Interviewer: The target is a bacterial BRCT domain-containing protein, or possibly one domain of it: MNPELSSQGSSIKRIGNPAGKLLGEVIVFTGALNLTRNEAANLAADLGCSVDQNVTKKTTILVVGSQDSHKLAGNEKSSKHRKAEQLIASGQNIKIIYEHDFQELVSTL

The starting minibinder is: SNYTKKIIKRLKAILKLLIKILKSIRKKVGSKKIKKRISDIIAMLEAMIDILNSGYTPAQKEQRVSNVLDTMVAYIKAALAEQ

The predicted pose of the binder on its target:
Amino acid sequence: MNPELSSQGSSIKRIGNPAGKLLGEVIVFTGALNLTRNEAANLAADLGCSVDQNVTKKTTILVVGSQDSHKLAGNEKSSKHRKAEQLIASGQNIKIIYEHDFQELVSTL
Amino acid sequence: SNYTKKIIKRLKAILKLLIKILKSIRKKVGSKKIKKRISDIIAMLEAMIDILNSGYTPAQKEQRVSNVLDTMVAYIKAALAEQ
Repeated sequence: MNPELSSQGSSIKRIGNPAGKLLGEVIVFTGALNLTRNEAANLAADLGCSVDQNVTKKTTILVVGSQDSHKLAGNEKSSKHRKAEQLIASGQNIKIIYEHDFQELVSTL
Repeated sequence: SNYTKKIIKRLKAILKLLIKILKSIRKKVGSKKIKKRISDIIAMLEAMIDILNSGYTPAQKEQRVSNVLDTMVAYIKAALAEQ
């Protein structure tokens, strides 16, 4: 998809809560989430994650939305997902998880 | 490596001393707002120690400590802009 068309408007970037248990994690969201982007970003920031719009050399977690199951079954990966895989192949430690894994993380921390 | 272990040990010692100083300063500060800022900085220094004590690989520790430092810089810049 066109990166401009995938933009949701307002900035998703967050500085993580200094008291959060996940301070030092940098999280990026991609795909269709059940949560809104703002809800997901706020939950992550409360846990201490910095939230970025794009996958970079700082990224430690990528959350892939699970709402659009036919797109997942069709093997279409977002540009963010492809970038994360490129960085993993280059040796960067990025954990790719689904939205339900993220929500479980929020509920247990 | 033996050098990496020695560096990490010294870094943790410096972080612990810095936390101790900041806690002492926090006791003497009257402003509730400044106390909170000091507490937030202490929390970030403690997070770096936790990362260094973790089971992460050296590369994972480096990345996450670097990310905490970036958060600290952003936090301090925001706090300075409020003055």

Designer: Every structure and binding effect discussed here is a computational prediction, not a measurement.

Interviewer: The first trial makes two swaps in the binder, Asp40Met and Asn67Met. What happens?

Designer: Predicted affinity is far lower, and no reliable binding pose emerges. Before the swaps, Asp40 rests on the target's Pro18, while Asn67 hydrogen-bonds to the backbone of target Gly24 and Lys58. Methionine has no amide to make those bonds, a plausible cause, though Asp40Met may contribute. The starting design remains our template, the best so far.

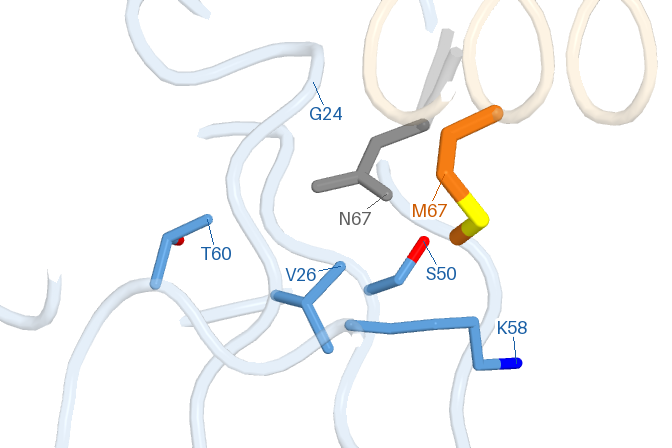
Asn67Met, with the old side chain gray, the new one orange, and target Gly24, Val26, Ser50, Lys58 and Thr60 blue. Each close-up shows one of several predicted models, with close polar atoms joined by dashes; some don't hold up in repeat predictions, and the text doesn't count them.

Interviewer: What about Tyr3Met with Ile14Val?

Designer: The pair is predicted to be harmless, but brings no gain and is not kept. Both positions lie in the binder's first helix, without steady target contact before or after.

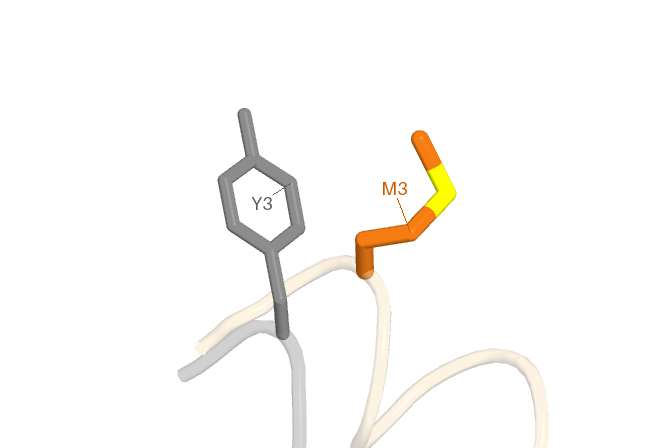
Tyr3Met, with no target residue close enough to draw.

Interviewer: And Asn67Ser with Val68Ile, in helix 3?

Designer: That ranks worse. Serine keeps the backbone bond to target Gly24 but loses the one to Lys58 and the contact with Val26, probably because it is shorter. Isoleucine, like valine, lies against target Leu23, and also touches Gly24. Either swap could be responsible.

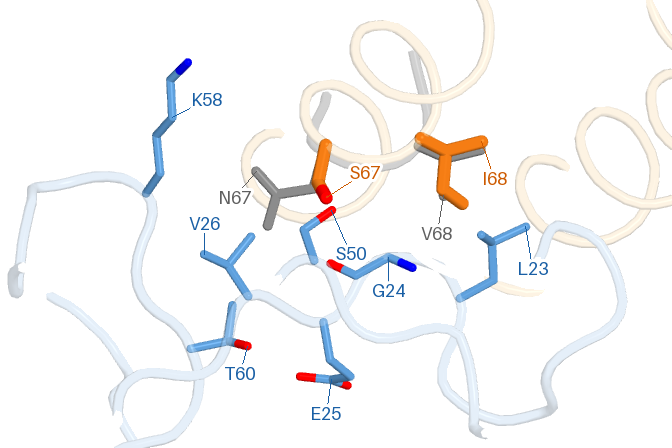
Asn67Ser and Val68Ile beside target Leu23, Gly24, Val26 and Lys58.

Interviewer: How does Ala74Arg fare alone?

Designer: It is predicted to be harmful. Both side chains touch the target's Ile15, so the contacts don't explain it. A long, charged residue may simply suit that nonpolar neighbor poorly.

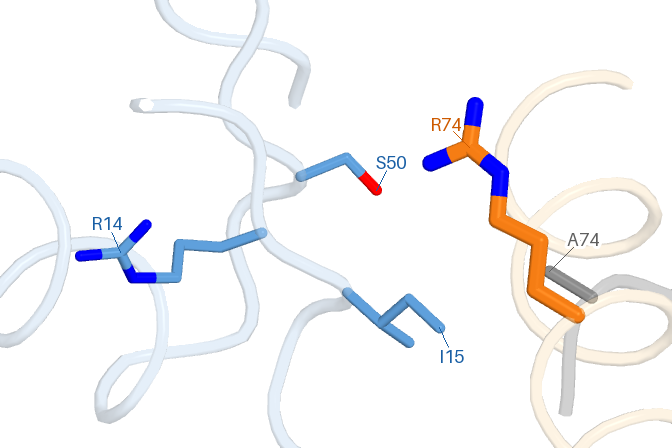
Ala74Arg near target Arg14, Ile15 and Ser50.

Interviewer: What do Leu18Ile and Ala43Arg do?

Designer: Predicted affinity is about unchanged, so the template stands. Binder position 18 has no steady target contact either way. In helix 2, Ala43 only grazes target Pro18, Ala19 and Leu23. Arginine settles against Pro18 and Ala19, without evident benefit.

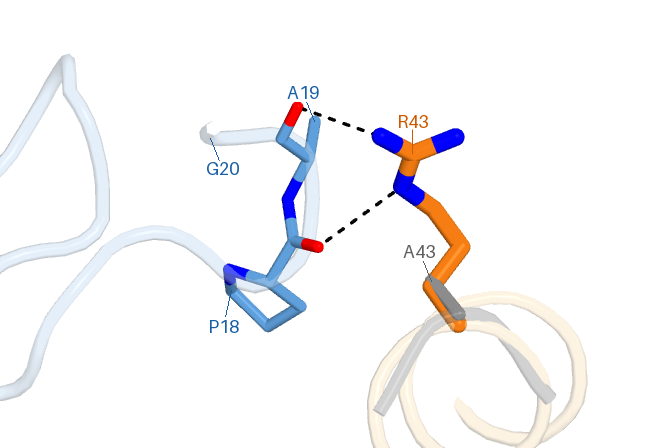
Ala43Arg near target Pro18, Ala19 and Gly20.

Interviewer: Next comes Ile41Leu with Gln63Leu.

Designer: This design is predicted to bind better and becomes the template. Gln63, in helix 3, touches target Thr60, and leucine adds contact with Lys58. Lysine's carbon chain and threonine's methyl group can both suit a nonpolar partner. Position 41 makes no lasting target contact, but it changes too, so leucine 63 cannot take sole credit.

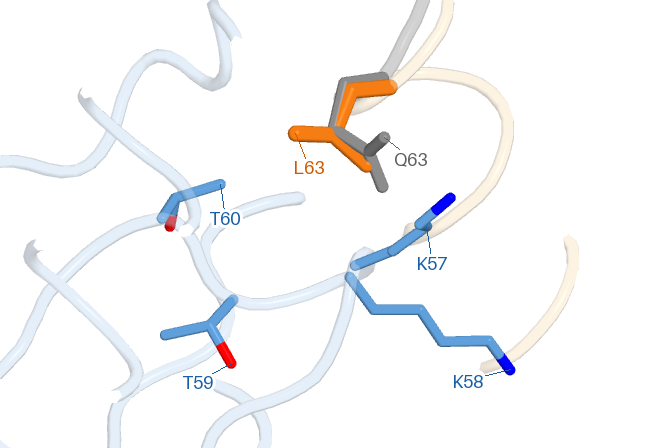
Gln63Leu beside target Lys57, Lys58, Thr59 and Thr60.

Interviewer: What follows from Arg10Thr and Gly55Val?

Designer: They are predicted to be helpful, and both carry forward. Neither position, in helix 1 and a loop respectively, holds onto the target before or after. Yet the binder's Arg64 gains contact with target Gly24 and a hydrogen bond to Asn93. The effect may be indirect, perhaps through a stiffer loop once glycine is gone.

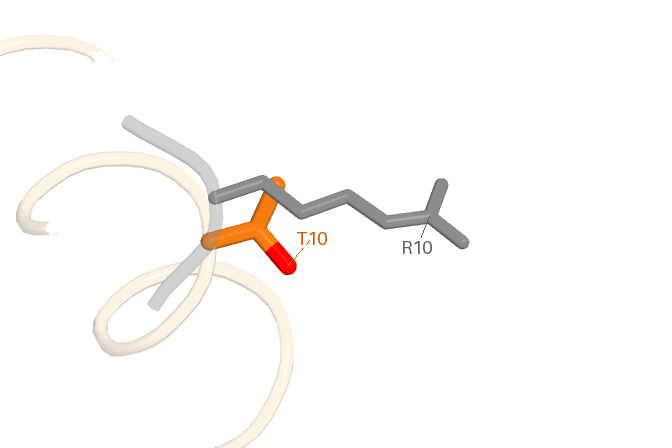
Arg10Thr, with no target residue near enough to show.

Interviewer: And Ala47Leu, in helix 2?

Designer: It ranks far worse. Leucine touches target Leu23 just as alanine does, but binder Tyr56 and Gln60 lose their hydrogen bonds to target Glu25 and Asn93, and Arg64 leaves Gly24. The extra bulk probably pushes the partners out of alignment.

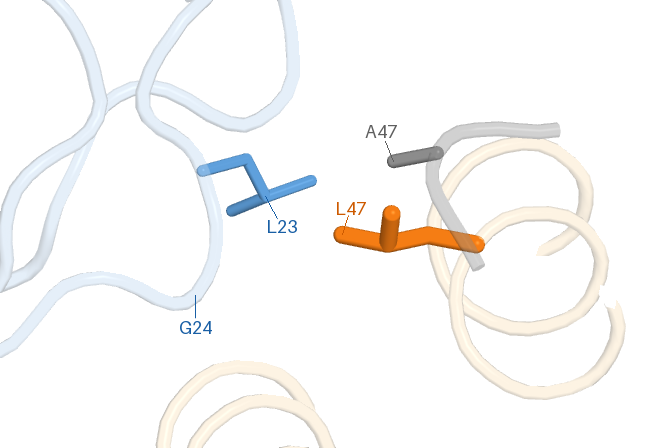
Ala47Leu beside target Leu23 and Gly24.

Interviewer: Suppose we combine Leu63Ile and Asn67Met.

Designer: The result is predicted to bind far worse, with no dependable pose. The template's leucine contacts with target Lys58 and Thr60 and its asparagine backbone bonds are both at stake. Methionine 67 again accompanies an unresolved pose, which casts suspicion on it, though it never appears alone.

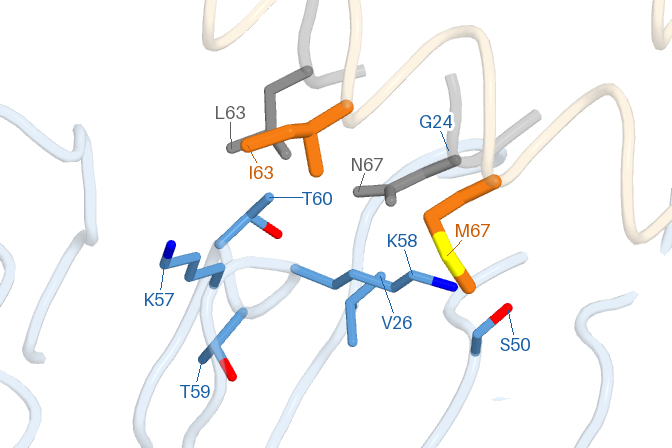
Asn67Met and Leu63Ile near target Gly24, Val26, Lys58 and Thr60.

Interviewer: How about Val68Gln with Ala74Met?

Designer: Predicted affinity is much lower, and the binder's placement is again uncertain. The original residues meet target Leu23 and Ile15, respectively. A polar amide against leucine, or a long side chain in alanine's space, could each spoil the fit.

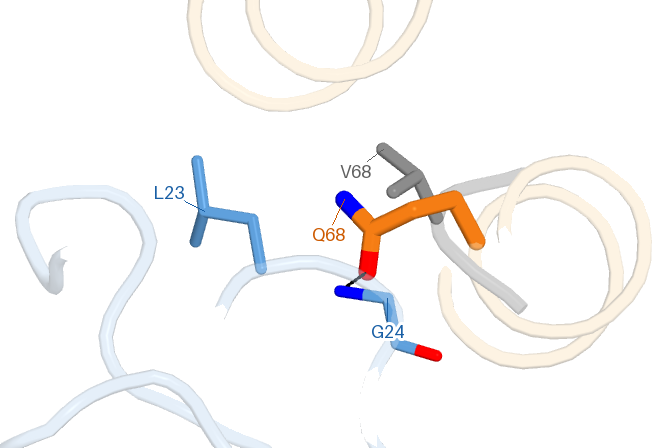
Val68Gln near target Leu23 and Gly24.

Interviewer: And Val68Ala with Ala74Gly?

Designer: These are predicted to be very harmful. Alanine still reaches target Leu23, which binder Thr71 now touches too, but glycine scarcely meets Ile15, and binder Arg64 loses its bond to Asn93. Less nonpolar surface may loosen the fit, and glycine also tends to destabilize helices.

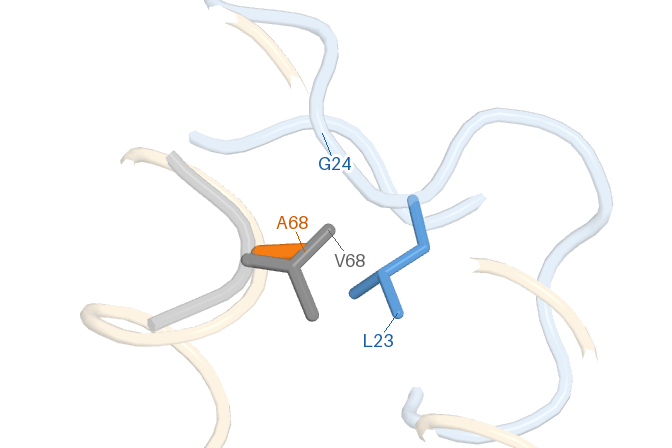
Val68Ala beside target Leu23 and Gly24.

Interviewer: What does Tyr75His do, further along helix 3?

Designer: It ranks better and joins the template. Tyrosine lies against target Pro18. Histidine keeps that contact, adds Ile15 and hydrogen-bonds to the backbone of Gly16. Its smaller ring apparently places a nitrogen where this target loop can use it.

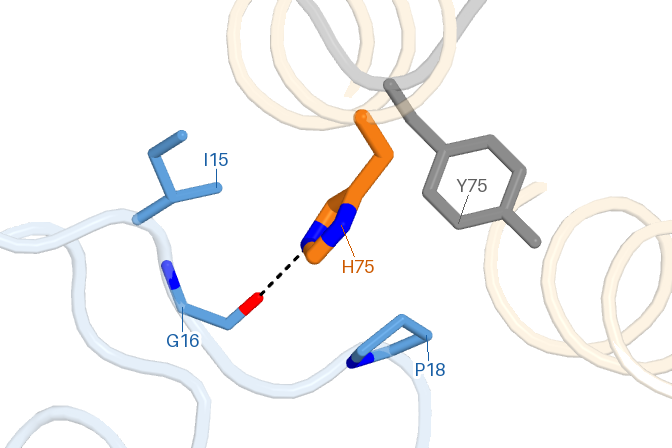
Tyr75His beside target Ile15, Gly16 and Pro18.

Interviewer: What about Ala43Phe with Val68Ile?

Designer: Predicted affinity is lower. Phenylalanine covers target Pro18, Ala19 and Leu23, where alanine has only a glancing touch, and isoleucine again adds Gly24 to its Leu23 contact. More contact is not automatically better. Both designs with isoleucine 68 rank worse, hinting at crowding, but neither isolates it.

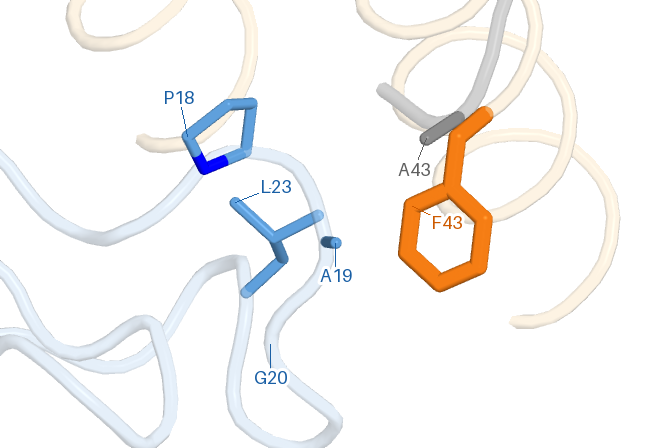
Ala43Phe near target Pro18, Ala19, Gly20 and Leu23.

Interviewer: And Arg64His with His75Asp?

Designer: That is predicted to bind much worse. Histidine 64 retains only target Thr60, giving up arginine's salt bridge to Glu25, its bond to Asn93 and its Gly24 contact. Binder Gln60 also loses its bond to Asn93, and aspartate 75 has no steady contact. Shorter, differently charged side chains probably weaken both ends of the interface.

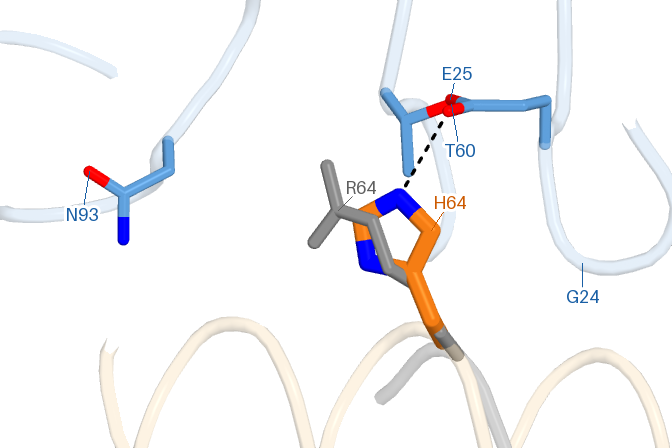
Arg64His near target Gly24, Glu25, Thr60 and Asn93.

Interviewer: How do Gln60Ser and Leu63Phe compare with the template?

Designer: They rank far worse. Serine still bonds to target Asn93 but no longer packs against it, while phenylalanine extends leucine's contacts to Lys57. Meanwhile, binder Tyr56 loses its bond to Glu25, and Arg64 slips off Gly24. The larger ring may shift the helix, although serine could also matter.

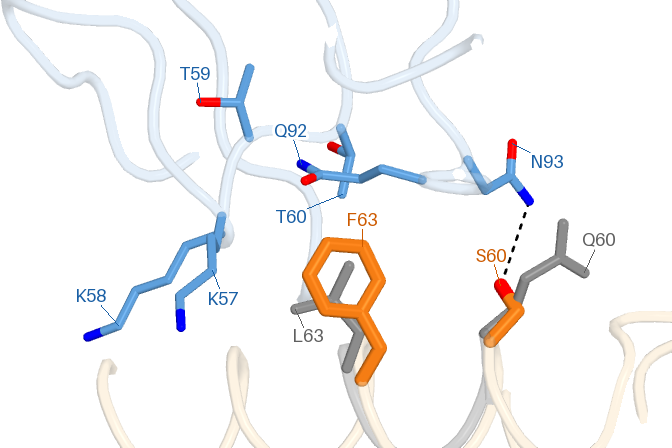
Leu63Phe and Gln60Ser near target Lys57, Lys58, Thr60 and Asn93.

Interviewer: What happens with Asp40Ile and His75Phe?

Designer: The pair is predicted to be strongly harmful. Isoleucine keeps aspartate's contact with target Pro18, but phenylalanine holds none of histidine's contacts. Binder Thr71 also trades its hydrogen bond to Ser50 for contact with Leu23. A ring unable to bond to Gly16 is a likely contributor, though position 40 may share the blame.

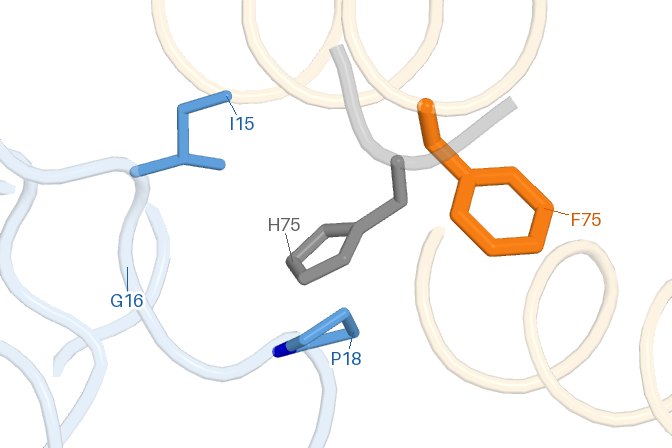
His75Phe near target Ile15, Gly16 and Pro18.

Interviewer: Which design is best overall?

Designer: The template carrying Arg10Thr, Ile41Leu, Gly55Val, Gln63Leu and Tyr75His. It is predicted to bind far better than the start, with a confidently modelled interface.

Its sequence is: SNYTKKIIKTLKAILKLLIKILKSIRKKVGSKKIKKRISDLIAMLEAMIDILNSVYTPAQKELRVSNVLDTMVAHIKAALAEQ

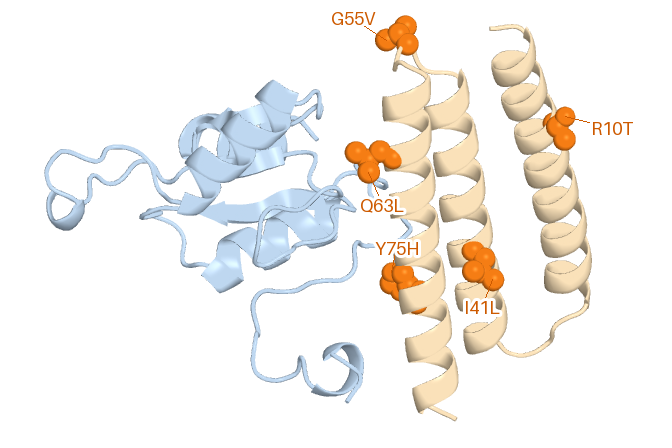
The final complex, with the target pale blue, the binder pale orange and the changed side chains as orange spheres.

Interviewer: So what does this target want from a binder?

Designer: The predictions favor closely fitting nonpolar side chains among well-placed polar ones, mostly facing the target's loops. Binder Met44, Ala47 and Val68 cover target Leu23, Ala74 meets Ile15, and Leu63 lies against Lys58 and Thr60.

For polar contacts, they favor an amide at binder position 67 for the backbone of target Gly24 and Lys58, histidine at 75 for the backbone of Gly16, and a long, positive arginine at 64 for Glu25 and Asn93. Binder Tyr56, Gln60, Asp70 and Thr71 add links to target Glu25, Asn93, Lys58 and Ser50, respectively.

The clearest things to avoid are leucine's bulk at binder position 47 and arginine at 74. Paired swaps also suggest, less certainly, keeping valine at 68, avoiding large rings at 43 and 63, and preserving the hydrogen-bonding side chains at 64, 67 and 75.